Biochemist: The target is a bacterial phospholipid/glycerol acyltransferase domain-containing protein.

Target sequence: MTDIRAKILYGVSVPMIKAFSGTMLDMDVDRKNPLPEGAKIIAPNHPSMIDPFIMASILGHRSYILITDVMFHVPIIGAYLRRLGHIPVAPGRGQTAIACAMEHLQAGHTVMIFPEGANSPRNGGFAKERTGVARMAIASGAPVIPTGIFLQRDRLQTLKSVVSGKTQYSNWYLRGPYAITMGPPMEFGGEVEDHDHVKDTAHQIMLKIMCLAAESQQRWYRNNPPLTGELEVP

Starting minibinder: SMAIMIGIFQQGFKFVLDMIEYKEKKNDSEDDKKDLKYLYKIEKLFLKAGKKLKKVKNIKQLEKELGKFFKKLILLLN

In silico complex, binder last:
Amino acid sequence: MTDIRAKILYGVSVPMIKAFSGTMLDMDVDRKNPLPEGAKIIAPNHPSMIDPFIMASILGHRSYILITDVMFHVPIIGAYLRRLGHIPVAPGRGQTAIACAMEHLQAGHTVMIFPEGANSPRNGGFAKERTGVARMAIASGAPVIPTGIFLQRDRLQTLKSVVSGKTQYSNWYLRGPYAITMGPPMEFGGEVEDHDHVKDTAHQIMLKIMCLAAESQQRWYRNNPPLTGELEVP
Amino acid sequence: SMAIMIGIFQQGFKFVLDMIEYKEKKNDSEDDKKDLKYLYKIEKLFLKAGKKLKKVKNIKQLEKELGKFFKKLILLLN
């Protein structure tokens, strides 16, 4: 049976995301390599709530993103995420989410996971990586595409909301630079039962993400020197 | 700007119209016929929203009408 509803929703939503990014953000995307064919894992850092949407809009094909289950309870957004087949991650149920992602990789699909497991710290830097990206990479053999995102953290807008009876804080990014560097594929072997190897693999991926995010920042400021480009005059 | 947002709405509508045209020409299975029924419902939703978008006077009204449209689209496709 065709997934026509998902195709329509994807086909309508991606141009809208691109129009938002093209008008409100100063986008700068660099890909070090063409994306490999078939199954692959996209692994970006996560400074803002818009990151999954921006990343999905630049891939040129559908992706299946591991997203905190709280977002699936947000009215309208949750239905959107479910229809597009994104993967909810509930507390304590990370193995269920990984199993779902592995089915997608076996089907030749693109999976996206943010190794930080949450937004990067608002004021700079990165959160400690989780191991899910490494478990998927080792178990599937699929290449990991580390991705570094730069945005200006002082432009983030923190929203307070109540979702499922709990107060949530989310950092949204509506205007400013948004630079992305997609790095070369990384491939990993070994056994998921080797916990030290899994932790090391996750850390190697995160280090590359950090380097690529720094590259995105350097490229932005090289092209937009603080003496002239930060105060946009026509 | 309003022109850019209206252009995006029109690109989405064109995508649906292109899908309708393709499915009407192909139309060689029961799945194609089921897909066309959904596409026609979506086409009607775009037409109704388009009429309302012609009447908006500012970007705040435009955002409200587009928000209503996307709610209806997501619910229809749910």

Structural biologist: Nothing here is measured; all structures and effects on binding are computed predictions.

Biochemist: The first trial is I8→G, in the binder's first helix. What does the isoleucine touch, and what happens without it?

Structural biologist: The starting design cannot be placed reliably on the target, so its contacts are unknown. With glycine, predicted affinity is far higher, and this variant becomes the parent sequence. G8 just grazes target P15, M16 and A19. Probably the helices approach so closely here that an isoleucine would hold them apart.

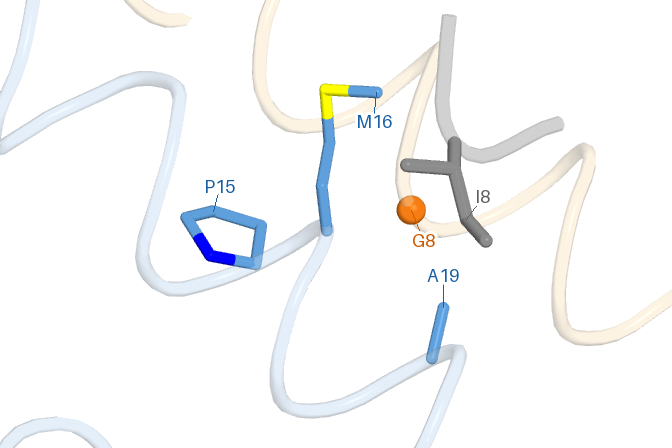
Close-up of I8→G, with the old side chain in gray, the new residue in orange and target P15, M16 and A19 in blue. Only one of the repeated predictions is pictured each time, with dashes for its possible hydrogen bonds; some don't hold up in repeat predictions, and the text doesn't count them.

Biochemist: What about G12→Y and F15→L together, further along that helix?

Structural biologist: In the parent sequence, G12 brushes target V12 and P15, while F15 rests against target K7 and G11. The double mutant is a far poorer predicted binder and is dropped. It has no reliable placement, so there are no new contacts to read. Tyrosine may be too large for the space, but this trial cannot separate the two mutations.

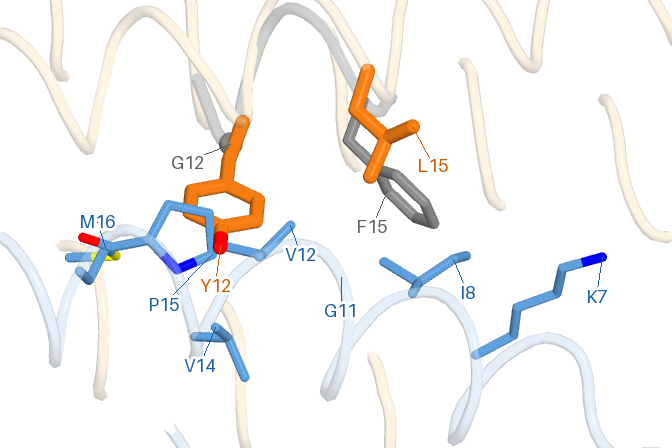
G12→Y and F15→L, with the variant laid onto the earlier design's pose, beside target K7, G11, V12 and P15.

Biochemist: How does F70→Q, in the binder's third helix, fare?

Structural biologist: F70 lies against target S13 and M16. Glutamine is disfavored by the calculation, so phenylalanine stays. Q70 still reaches M16 but no longer S13. A polar amide is probably a poor match for this largely nonpolar face of the target helix.

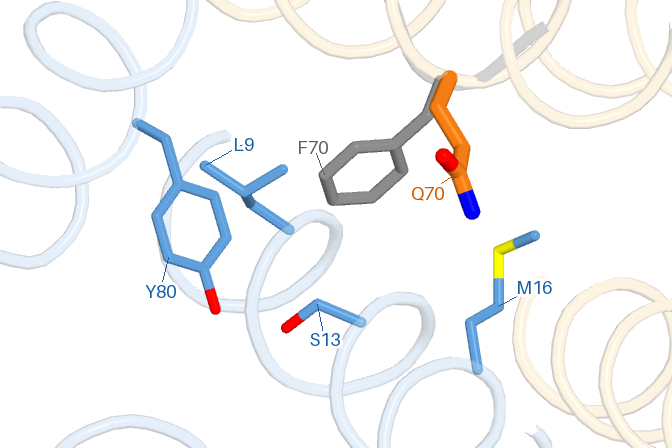
F70→Q, shown with target L9, S13, M16 and Y80.

Biochemist: And L77→W, near the end of the same helix?

Structural biologist: L77 nestles among target R5, I8 and L9, and its backbone hydrogen-bonds to target R83. The variant is predicted to bind worse and is set aside. Tryptophan contacts target R5, A6 and R83, giving up I8 and L9. Elsewhere, binder Y38 picks up target I8 and the backbone of binder I74 bonds to R83, but packing against target T23, I76 and A79 is reduced. The big ring seems not to fit the leucine's place, shifting the whole interface.

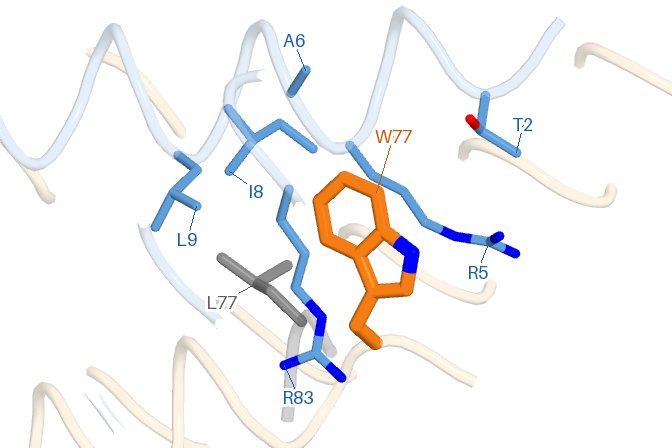
L77→W, shown with target R5, A6, I8, L9 and R83.

Biochemist: Back in the first helix, what does F15→N do?

Structural biologist: It removes the ring lying on target K7 and G11. Predicted affinity is much higher, and N15 joins the parent sequence. The asparagine hydrogen-bonds to the backbone of G11. Binder F69 also gains target V12, while binder M19 loses target I4. A glycine leaves its backbone accessible, so a short polar side chain plausibly suits this spot better than a bulky ring.

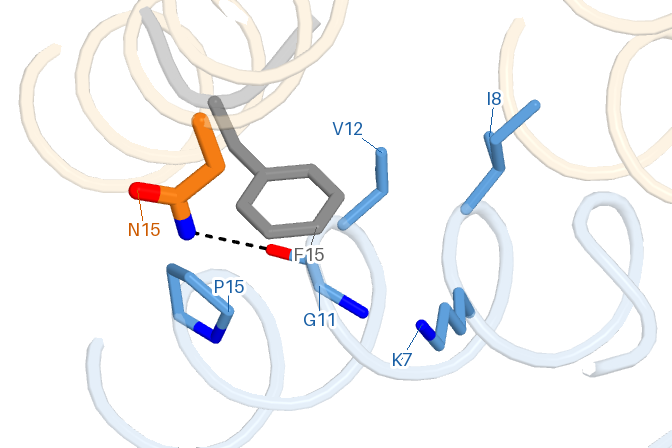
F15→N, shown with target K7, I8, G11, V12 and P15.

Biochemist: What happens with I42→V, in the binder's second helix?

Structural biologist: I42 contacts target I8. Valine is predicted to be beneficial and is carried forward. It keeps that contact, and binder F70 now reaches target L9. Valine is still branched and hydrophobic but one carbon smaller, which may let the neighboring side chains settle closer.

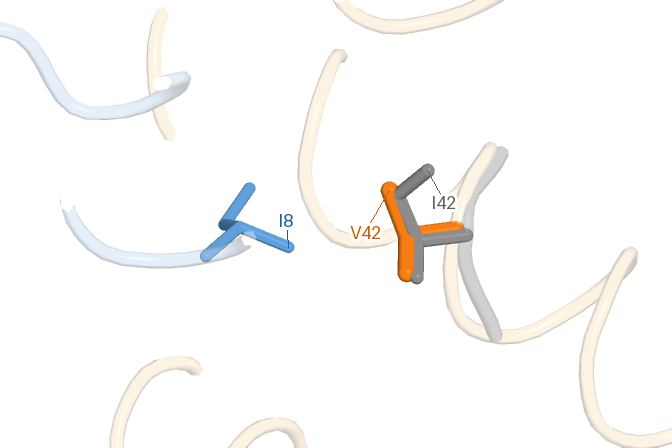
I42→V, shown with target I8.

Biochemist: The next trial pairs E63→M with F70→M in the third helix. What are those residues doing?

Structural biologist: E63 has no lasting contact with the target, whereas F70 now touches target L9, S13, M16 and Y80. The pair is favored by the calculation, and both enter the parent sequence. M63 likewise finds no steady partner, M70 retains S13 and M16, and binder M5 gains target A19. Methionine at 70 is flexible and, unlike glutamine, nonpolar, which may help. Still, the contacts do not clearly explain the gain, and neither mutation can take the credit alone.

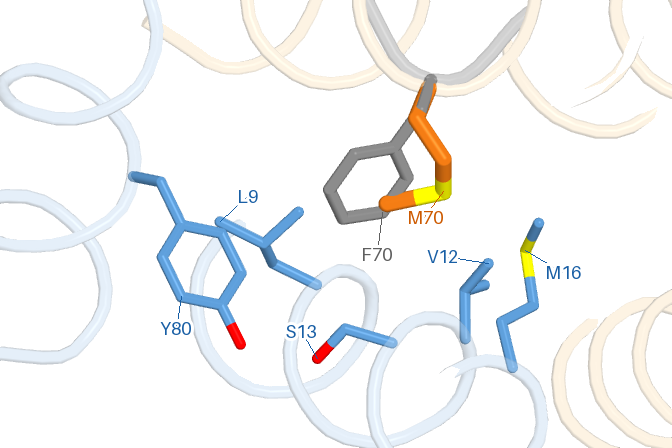
F70→M, shown with target L9, V12, S13, M16 and Y80.

Biochemist: What about I74→W, one turn further on?

Structural biologist: I74 sits against target I76, A79 and Y80. Tryptophan gives a poorer predicted binder, so isoleucine remains. W74 touches the same residues, and binder N15 adds packing on target G11. However, the hydrogen bonds from binder S1 to target T23 and from binder Y38 to target R5 disappear, as does binder F69's contact with target V12. Making room for the ring probably displaces the binder elsewhere.

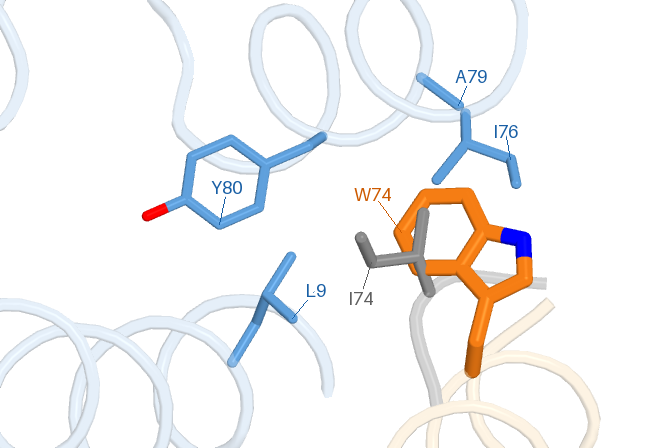
I74→W, shown with target L9, I76, A79 and Y80.

Biochemist: And D35→M, in the second helix?

Structural biologist: D35 lies against target I4. Predicted affinity is lower with methionine, and the parent sequence stands. M35 still touches I4, but binder L39 no longer does. A hydrophobic residue looks a natural partner for isoleucine, yet here it may simply crowd out an existing one.

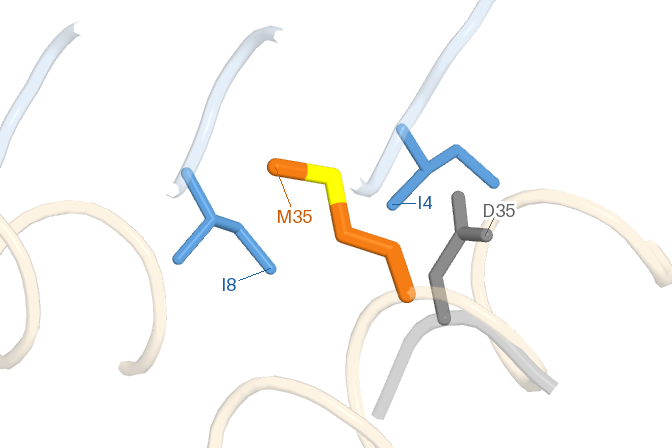
D35→M, shown with target I4 and I8.

Biochemist: What does G8→V do in the first helix?

Structural biologist: G8 only skims target P15, M16 and A19. Valine is predicted to be strongly deleterious and is not kept. It presses on P15 and A19, while the same binder helix loses its contacts from S1 to target T23, I4 to target A19 and Q11 to target P15. New contacts from binder M70 to target V12 and binder N78 to target A79 evidently do not compensate. As with isoleucine, a branched side chain seems to wedge the helices apart.

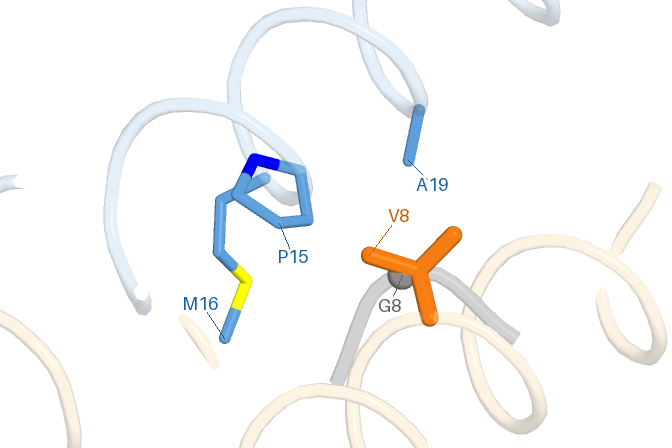
G8→V, shown with target P15, M16 and A19.

Biochemist: How about G12→A, one turn along?

Structural biologist: G12 lightly touches target G11, V12 and P15. Alanine is predicted to be about neutral, so the parent sequence keeps glycine. The new methyl group meets V12 and P15. Binder M70 gains target V12, while binder F69 loses target V12 and M16. There appears to be room for a methyl, with no net benefit.

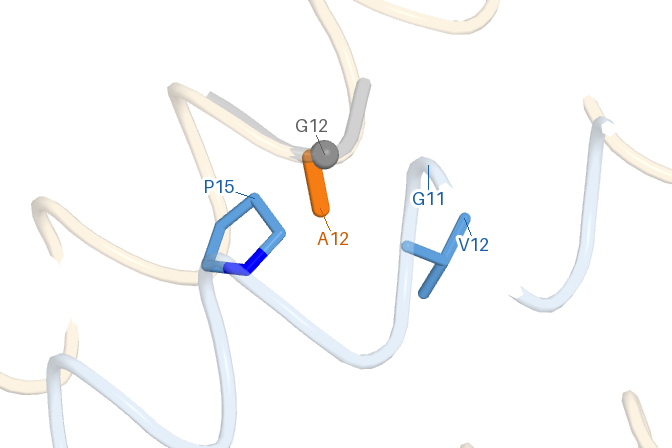
G12→A, shown with target G11, V12 and P15.

Biochemist: What comes of D35→Y, in the second helix?

Structural biologist: The aspartate's partner is again target I4. This variant is predicted to bind worse, and D35 stays. Tyrosine touches I4, but binder L39 loses it, as happens with methionine, and binder S1 loses its hydrogen bond to target T23. Both trials suggest that extra bulk here disturbs the neighboring packing.

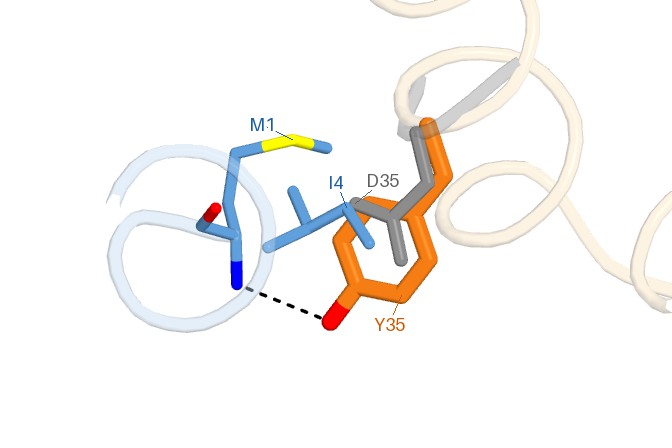
D35→Y, shown with target M1 and I4.

Biochemist: And K71→M, in the third helix?

Structural biologist: K71 leans on target I76. Predicted affinity is essentially unchanged, and lysine is retained. Methionine makes the same contact, so the hydrocarbon part of lysine presumably does this job already.

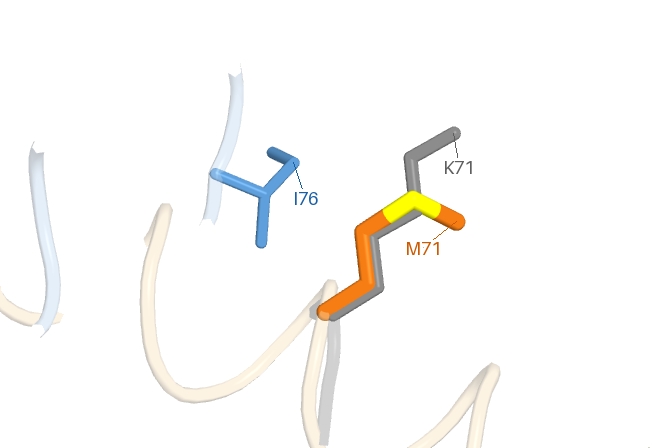
K71→M, shown with target I76.

Biochemist: What happens with G12→H, in the first helix?

Structural biologist: This is the glycine that skirts target G11, V12 and P15. Histidine is heavily disfavored by the calculation and is discarded. It packs against those residues and hydrogen-bonds to the backbone of G11, but binder N15 loses its own bond there. Binder S1 and Q11 also lose target T23 and P15, although binder M70 and N78 gain target V12 and A79. The pattern resembles G8→V: the larger residue makes contacts of its own while apparently prying its helix away.

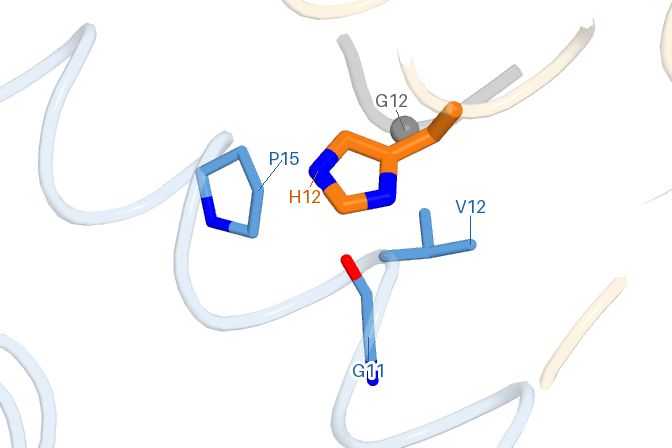
G12→H, shown with target G11, V12 and P15.

Biochemist: How does L77→M, in the third helix, compare?

Structural biologist: L77 contacts target R5, I8 and L9, with its backbone bonded to target R83. The variant is predicted to bind about equally well, so leucine stays. Methionine preserves all those interactions. Being flexible and close to leucine in size, it probably fits where tryptophan does not.

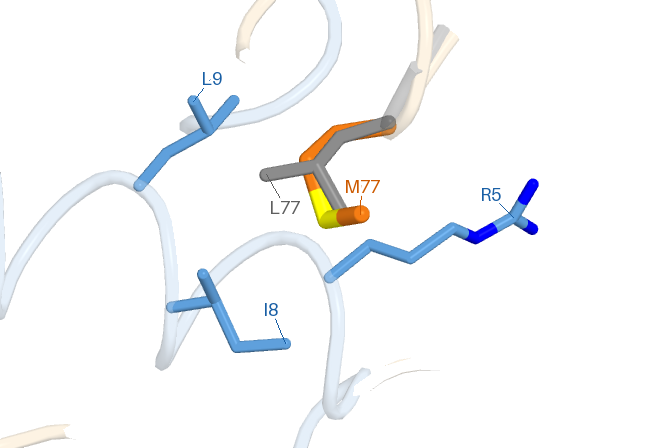
L77→M, shown with target R5, I8 and L9.

Biochemist: Which design ranks best overall?

Structural biologist: The one carrying I8→G, F15→N, I42→V, E63→M and F70→M. It is a far better predicted binder than the start, and its interface is modelled with confidence.

Final sequence: SMAIMIGGFQQGFKNVLDMIEYKEKKNDSEDDKKDLKYLYKVEKLFLKAGKKLKKVKNIKQLMKELGKFMKKLILLLN

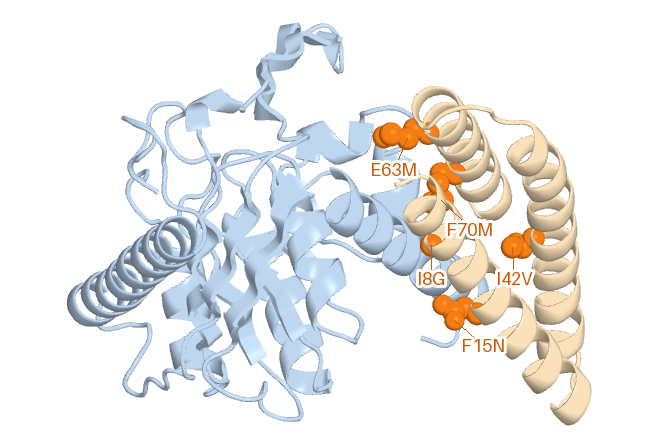
The whole final complex, with the target in pale blue, the binder in pale orange and the side chains that differ from the start as orange spheres.

Biochemist: So what does this target want from a binder?

Structural biologist: Above all, the predictions favor a close fit between the binder's first helix and the target helix bearing G11, P15 and A19. That means glycine at binder position 8, glycine or alanine at 12, and asparagine at 15 to bond with the backbone of target G11.

Alongside, they favor moderately sized nonpolar side chains on the binder: valine at 42 against target I8, isoleucine at 74 against target I76, A79 and Y80, and leucine or methionine at 77 against target I8 and L9. Methionine at 70 covers target S13 and M16, though it is favored only as tested, together with binder M63. Position 71 accepts lysine or methionine. At the edges, modelled hydrogen bonds link binder S1 to target T23, binder Y38 and N78 to target R5, and binder L77 to target R83.

The predictions disfavor branched residues at binder position 8, a ring at 12, methionine or tyrosine in place of D35, glutamine at 70, and tryptophan at 74 or 77. On this surface, added bulk often keeps or adds a local contact while costing others further away.